The starting design is an antibody Fv set against a helical face of a CARD domain-containing protein from Euacanthomorphacea. The structures and binding outcomes described here are all predictions, with no experimental measurement behind them.

Target sequence: LSCSPGTLNKHFVDKHRTALIQRVSTVPSLLDELLVRGVIKQEGYNTVMAQATSQAMMRELYKGPLNACGSSGKDIFYEILEELEPFLISDLKKL

Starting design: VH: EVQLVESGGGLIQPGGSLRLSCVVSGFPVSNRNISWIRQAPGKGLEWVSVIYTGGQTQYADSVKGRFTISRDSSQNTLYLQMNSLRAEDTAVYYCARRRRRGDAWGQGTLVTVSS VL: DIQMTQSPSPLSASVGDRVTITCQASQDIGGWLNWYQQKPGKAPKLLIHDAYHLQAGVPSRFSGSGSGTDFTFTISSLQPEDIATYYCQQDEPLLMTFGGGTKVEIK

Numbering runs sequentially along each chain. H: and L: mark the binder's heavy and light chains, and residues without a prefix belong to the target.

CDR-H3 meets an acidic stretch with a run of arginines. H:Arg99 forms a salt bridge with Glu79, H:Arg100 with Glu82 and H:Arg101 with Asp75, and H:Arg100 also lies against Tyr78. In CDR-H2, H:Tyr52 covers Pro86 and Phe87, H:Gln56 touches Phe87, and H:Thr53 hydrogen-bonds to the Glu83 backbone.

On the light chain, L:Trp32 rests against Phe12, Tyr78 and Lys93, while CDR-L3 runs past Phe87, Ser90 and Lys93. Some like charges sit close together: H:Arg32 and H:Arg99 near Arg37, H:Arg100 near Lys93, and L:Asp91 near Glu82.

Each mutant is built on and compared with the reference, the best design up to that point.

## Mutant 1: L:L94W

For the binder carrying L:L94W, predicted association with the target is strongly disfavored relative to the reference. L:Leu94, in CDR-L3, fits against Phe87 and Ser90. With tryptophan there, the complex cannot be modelled reliably, so its contacts are unknown. One plausible reading is that the rigid indole is too large for a space that suits leucine.

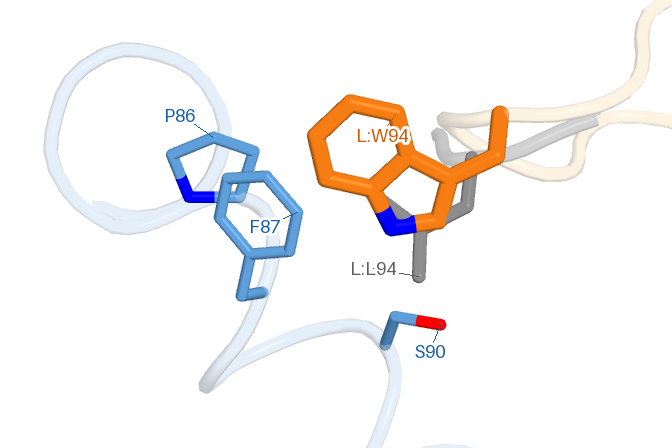
L:L94W beside Pro86, Phe87 and Ser90, with the old side chain in gray, the new one in orange and target residues in blue. The close-ups each come from a single predicted structure, whose polar contacts are dashed; the text follows the consensus of the predictions, so the two can differ.

## Mutant 2: H:T53N

The H:T53N mutant's predicted affinity is maintained. Asparagine makes the same hydrogen bond to the Glu83 backbone as threonine, so either small polar side chain appears to serve at this CDR-H2 position. The reference is unchanged.

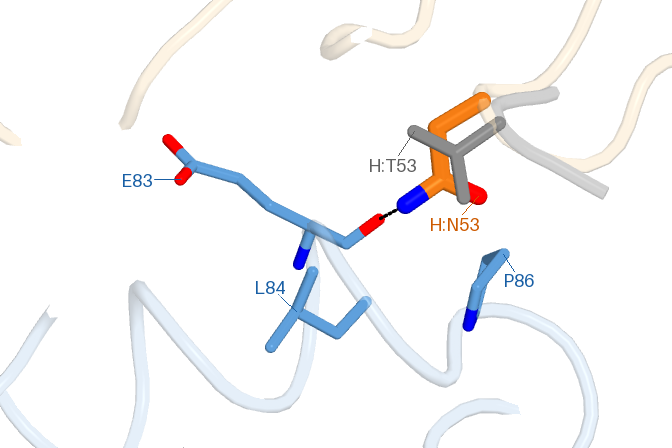
H:T53N with Glu83, Leu84 and Pro86.

## Mutant 3: H:N31H

After H:N31H, the modelled interface is plausibly as stable as before. This CDR-H1 residue only grazes Glu83, whether it is asparagine or histidine. With no new interaction there is little reason for a change, and the substitution is not kept.

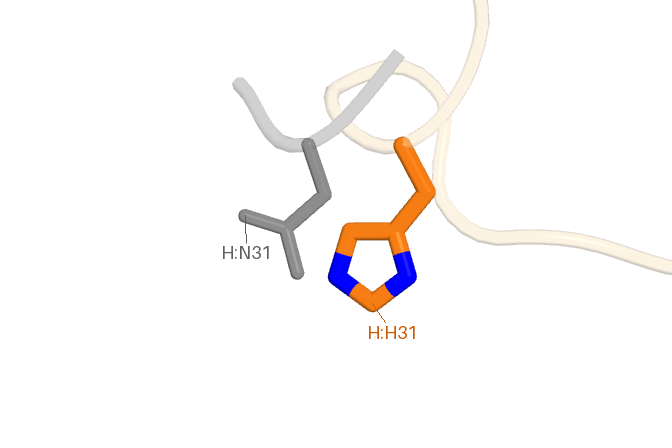
H:N31H, with no target residue near enough to be drawn.

## Mutant 4: H:N33K and H:R100M

Together, H:N33K and H:R100M are predicted to be neutral for affinity. Methionine keeps the contact with Tyr78, adds one with Asp75 and removes the positive charge near Lys93, but gives up the salt bridge to Glu82. H:Lys33 takes over that bridge, from a position where asparagine only brushed Glu82, Glu83 and Pro86.

Elsewhere, H:Thr53 settles against Glu83, H:Arg99 loses its bridge to Glu79, H:Tyr52 leaves Phe87 and L:Trp32 leaves Tyr78. Gains and losses may simply cancel, and neither substitution is kept.

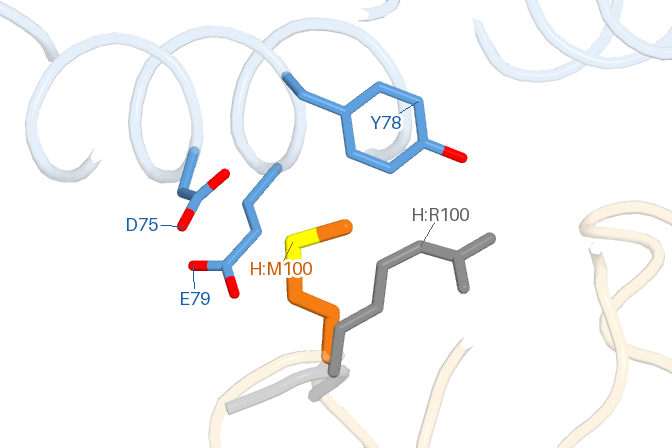
H:R100M near Asp75, Tyr78 and Glu79, with the old binder laid onto the new pose.

## Mutant 5: L:E92Y

With L:E92Y, predicted association is strongly favored over the reference. The CDR-L3 glutamate made a hydrogen bond to Ser90, whereas tyrosine lies against Lys93 and Lys94. Its neighbor L:Pro93 gains a backbone hydrogen bond to Lys93 and a contact with Lys94.

An acid might seem the natural partner for lysines, but this glutamate formed no salt bridge with them. Lysine also has a long hydrocarbon stem, which an aromatic ring can cover. That packing and the better-seated loop probably explain the gain. This mutant becomes the reference.

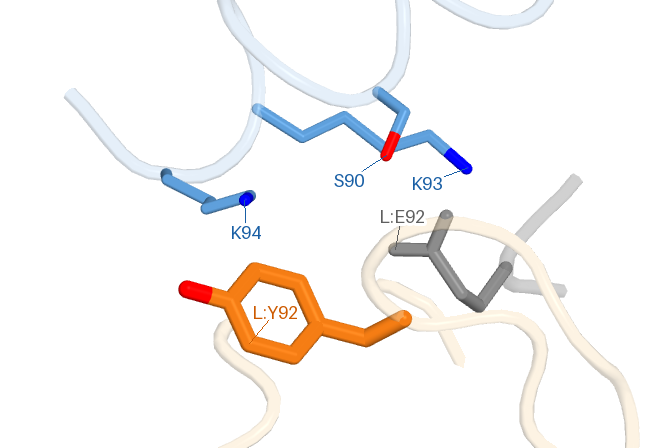
L:E92Y with Ser90, Lys93 and Lys94.

## Mutant 6: H:Q56R and L:Y92N

With H:Q56R and L:Y92N, predicted affinity decreases. H:Arg56 touches Phe87 as glutamine did. L:Asn92 lets go of Lys93 and Lys94 and hydrogen-bonds to Ser90, much like the original glutamate.

The binder also shifts on the target: H:Tyr52 gives way to H:Gln58 at Phe87, and H:Arg32 to H:Thr53 at Glu83. Losing the ring over the lysines is a likely cost, although the arginine may contribute too. The reference keeps L:Tyr92.

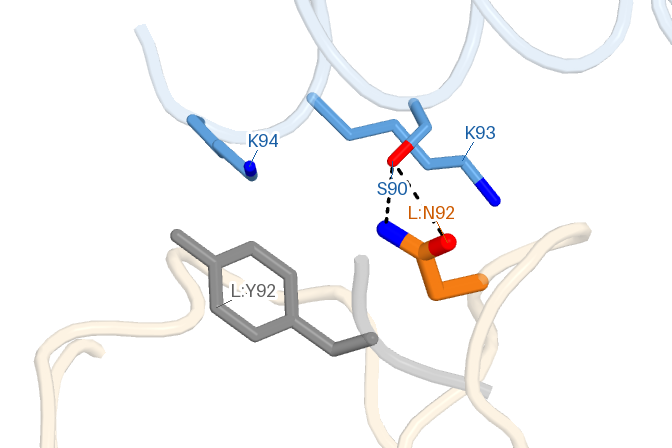
L:Y92N with Ser90, Lys93 and Lys94.

## Mutant 7: H:R100L

The modelled interface after H:R100L is plausibly less stable. Leucine contacts Asp75, Tyr78 and Glu79 and makes a backbone hydrogen bond to Glu79, but the salt bridge to Glu82 is gone. The added packing apparently does not make up for losing arginine among these acids. Methionine was tolerated here in mutant 4, perhaps because H:Lys33 supplied a replacement charge. H:Arg100 stays.

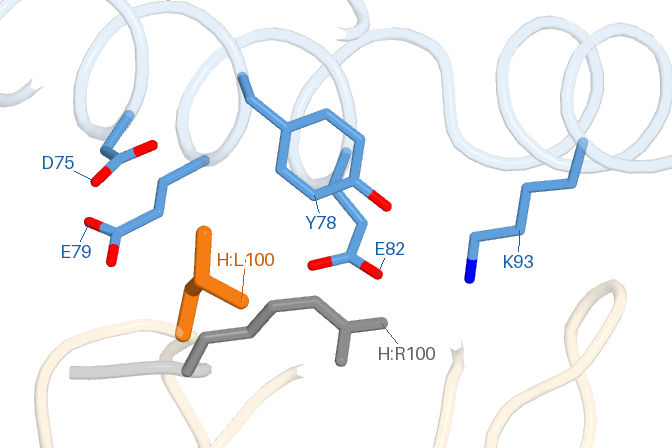
H:R100L among Asp75, Tyr78, Glu79, Glu82 and Lys93.

## Mutant 8: H:N31K, H:T53A and H:G54N

The combination of H:N31K, H:T53A and H:G54N enhances predicted affinity. H:Lys31 reaches Glu33 and forms a salt bridge, while H:Arg32 loses its own contacts with Glu33 and Glu83. H:Ala53 trades threonine's hydrogen bond for packing against Glu83.

H:Gly54 had no lasting contact with the target. H:Asn54 makes a main-chain hydrogen bond with Glu83, bonds to the Leu84 backbone, and nestles against Leu84 and Pro86. In addition, H:Arg101 gains a bridge to Glu79, and H:Gln58 replaces H:Tyr52 at Phe87.

The closer fit of CDR-H2 is an attractive explanation, but no substitution can be credited alone. All three pass into the new reference.

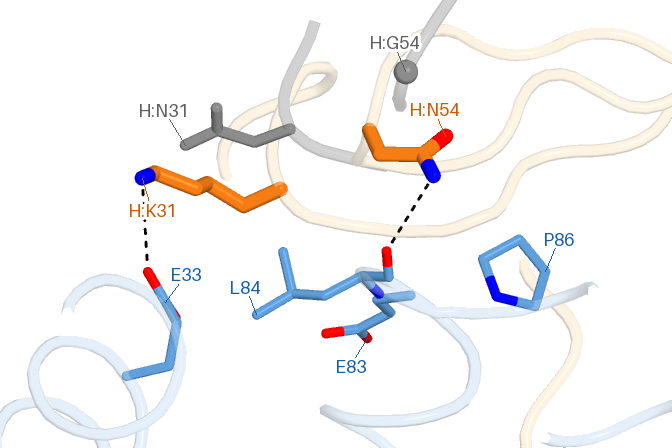
H:G54N and H:N31K with Glu33, Glu83, Leu84 and Pro86.

## Mutant 9: H:R32K and L:G30F

For the binder carrying H:R32K and L:G30F, predicted association is disfavored relative to the reference. H:Lys32 gains a salt bridge with Glu83 and, like arginine, remains near Arg37. Position 30 in CDR-L1 makes no consistent target contact as either glycine or phenylalanine. The contacts do not explain the decline, and the pair is not kept.

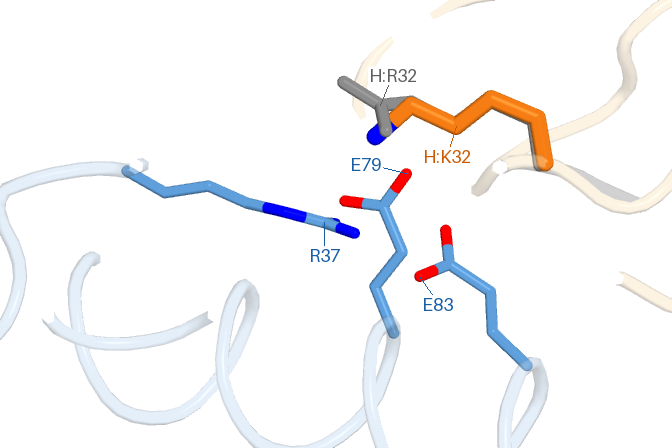
H:R32K with Arg37, Glu79 and Glu83.

## Mutant 10: H:R32K

With H:R32K alone, predicted affinity is maintained. Lysine again bridges to Glu83 while staying close to Arg37, for no net benefit, so the reference is unchanged.

This points to L:G30F as the liability in mutant 9, at least in that pairing. Glycine allows backbone shapes that phenylalanine does not, which may matter for the loop that carries L:Trp32.

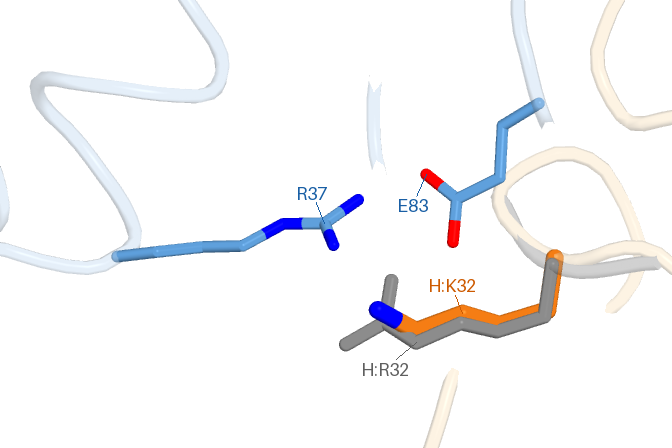
H:R32K with Arg37 and Glu83.

## Mutant 11: H:Q56Y and L:D91A

After H:Q56Y and L:D91A, the modelled interface is plausibly less stable. Tyrosine keeps the contact with Phe87. Alanine keeps the backbone hydrogen bond to Lys93 and removes a negative charge near Glu82.

Both look reasonable locally, yet H:Gln58 leaves Phe87, H:Arg100 loses its bridge to Glu82, and H:Arg101 switches from Glu79 to Asp75. The aspartate may help organize the nearby CDR-H3 arginines, though its effect cannot be separated from the tyrosine's. Neither substitution is kept.

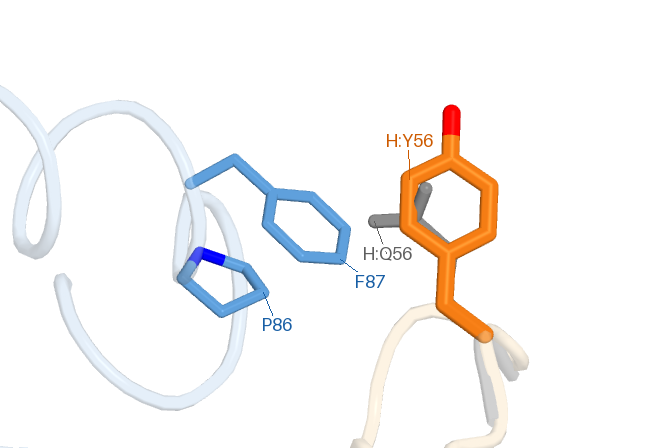
H:Q56Y beside Pro86 and Phe87.

## Mutant 12: H:R98L and H:R101L

The H:R98L and H:R101L substitutions together enhance predicted affinity. Position 98 does not engage the target before or after. At position 101, arginine touched Asp75 and bridged to Glu79, whereas leucine lies against Asp75 and the nonpolar Ile76.

CDR-H3 may have carried more positive charge than this acidic surface could use. Thinning the run of arginines could ease repulsion within the loop while adding hydrophobic contact. The share of each substitution is unknown, and both enter the new reference.

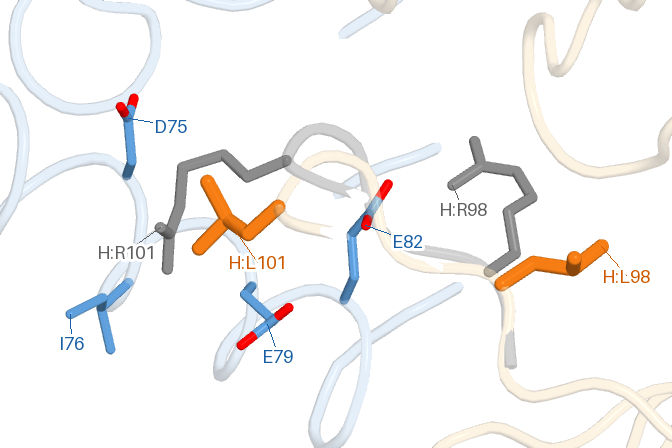
H:R101L and H:R98L, shown with Asp75, Ile76, Glu79 and Glu82.

## Mutant 13: H:K31R and H:N33R

With H:K31R and H:N33R, predicted association is strongly disfavored relative to the reference. H:Arg31 preserves the bridge to Glu33. In this reference, H:Asn33 hydrogen-bonds to the Glu82 backbone and touches Glu83. Arginine there bridges to Glu82 and adds a backbone hydrogen bond to Glu83.

However, H:Asn54 loses its main-chain bond with Glu83 and its packing against Leu84, and H:Arg99 comes close to Arg37. A bulky residue at position 33 may dislodge CDR-H2, a cost that the new salt bridges, including one from L:Asp91 to Lys93, do not appear to offset. The reference stands.

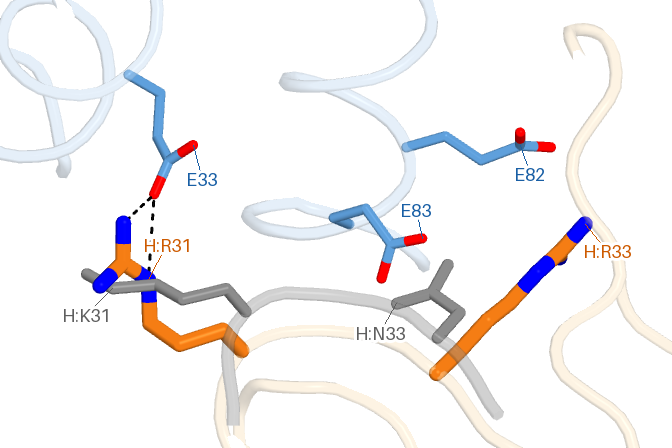
H:N33R and H:K31R with Glu33, Glu82 and Glu83.

## Mutant 14: H:R32K, H:Q56N and L:Y92V

The mutant combining H:R32K, H:Q56N and L:Y92V has decreased predicted affinity. H:Lys32 bridges to Glu79 as well as Glu83, and H:Asn56 still touches Phe87. L:Val92 contacts Lys93 and Lys94 and adds a backbone hydrogen bond to Ser90.

L:Asp91 gains a bridge to Lys93, but L:Pro93 loses its hold on Ser90 and Lys93, and H:Leu101 leaves Ile76. Since H:R32K was neutral in an earlier reference, suspicion falls on the other two. Valine may be too small to seat CDR-L3 as tyrosine does. None is kept.

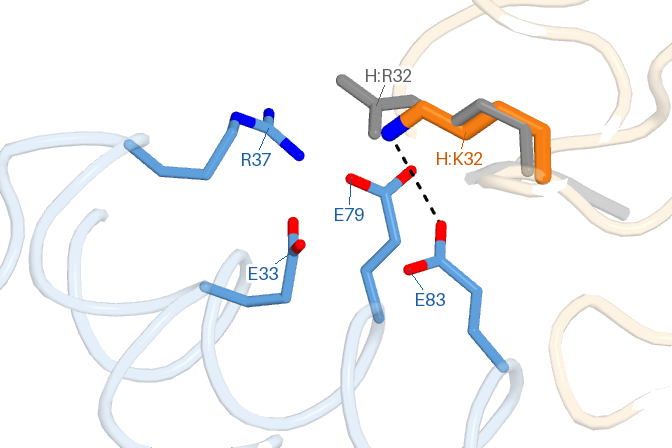
H:R32K with Glu33, Arg37, Glu79 and Glu83.

## Mutant 15: H:K31H, H:Y52S and H:R100K

After H:K31H, H:Y52S and H:R100K, the modelled interface is plausibly much less stable. Histidine gives up the Glu33 bridge and only skims Glu83. Serine retains little of the contact that tyrosine's ring made with Pro86. H:Lys100 stays against Tyr78.

L:Asp91 again gains a bridge to Lys93 while L:Pro93 loosens from Ser90 and Lys93. The lost contacts in CDR-H1 and CDR-H2 probably add up, though no single cause is isolated. The reference is unchanged.

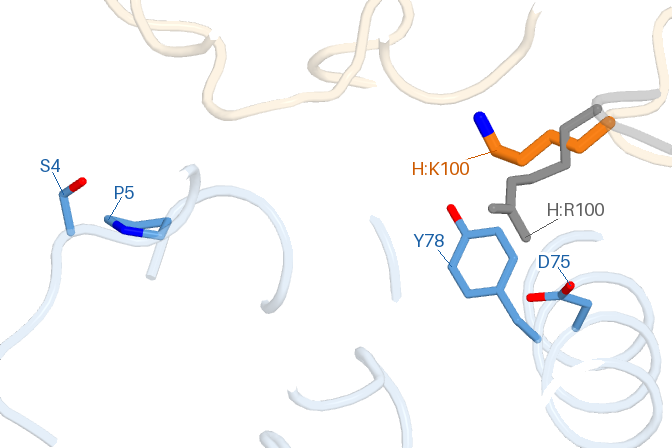
H:R100K with Ser4, Pro5, Asp75 and Tyr78.

## Mutant 16: H:R100D

The H:R100D substitution reduces predicted affinity. In this reference, H:Arg100 lies against Tyr78 without a salt bridge to Glu82. The short aspartate hardly reaches the ring and brings a negative charge to an already acidic region. Both length and charge probably matter, and arginine is retained.

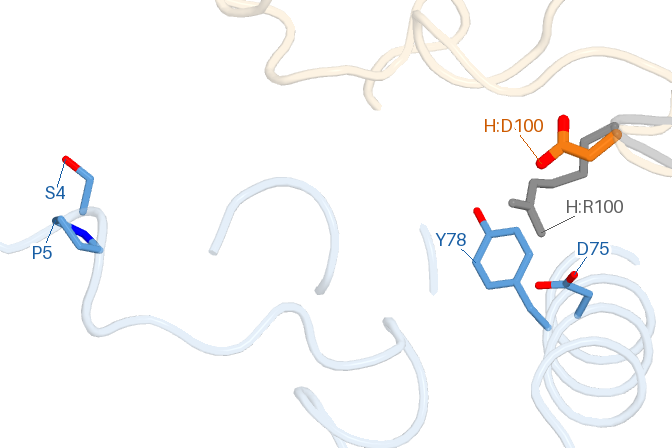
H:R100D with Ser4, Pro5, Asp75 and Tyr78.

## The resulting design

Mutant 12 is the best design overall, carrying H:N31K, H:T53A, H:G54N, H:R98L, H:R101L and L:E92Y. Its interface is modelled with confidence, and its predicted binding is far better than that of the starting design.

Final design: VH: EVQLVESGGGLIQPGGSLRLSCVVSGFPVSKRNISWIRQAPGKGLEWVSVIYANGQTQYADSVKGRFTISRDSSQNTLYLQMNSLRAEDTAVYYCARLRRLGDAWGQGTLVTVSS VL: DIQMTQSPSPLSASVGDRVTITCQASQDIGGWLNWYQQKPGKAPKLLIHDAYHLQAGVPSRFSGSGSGTDFTFTISSLQPEDIATYYCQQDYPLLMTFGGGTKVEIK

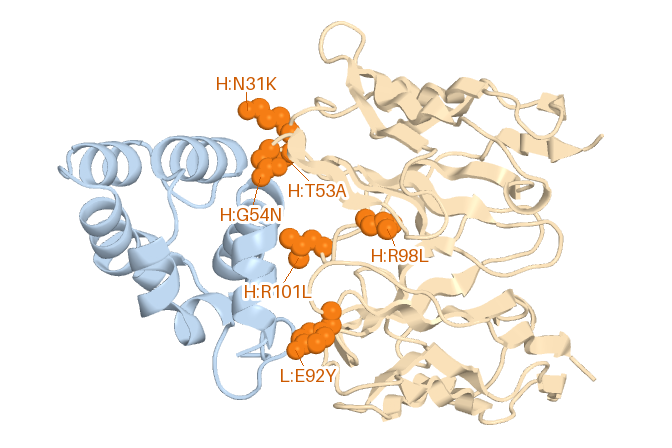
The whole final complex, with the target in pale blue, the binder in pale orange and side chains that differ from the start as orange spheres.

## What this target wants

The predictions favor an aromatic ring at L:92 against Lys93 and Lys94, the clearest gain from a single substitution. Around it, the best design keeps L:Trp32 against Phe12, Tyr78 and Lys93, L:Pro93 close to Ser90 and Lys93, and a medium-sized hydrophobic residue at L:94 against Pro86 and Phe87.

On the heavy chain, they favor a close fit along Glu82 to Pro86, provided by compact H:Asn33, H:Ala53 and H:Asn54 and the ring of H:Tyr52. Positive charge suits selected positions: H:Lys31 for Glu33, arginine or lysine at H:32 for Glu83, H:Arg99 for Glu79, and H:Arg100, whose long side chain also covers Tyr78. Leucines at H:98 and H:101 are preferred to arginines, with the latter reaching Ile76. Several of these preferences rest on combined substitutions.

The predictions argue against tryptophan at L:94, leucine or aspartate at H:100 and, less directly, phenylalanine at L:30, small residues at L:92 and arginine at H:33. Above all, they do not reward extra salt bridges that come at the expense of close packing and backbone hydrogen bonds.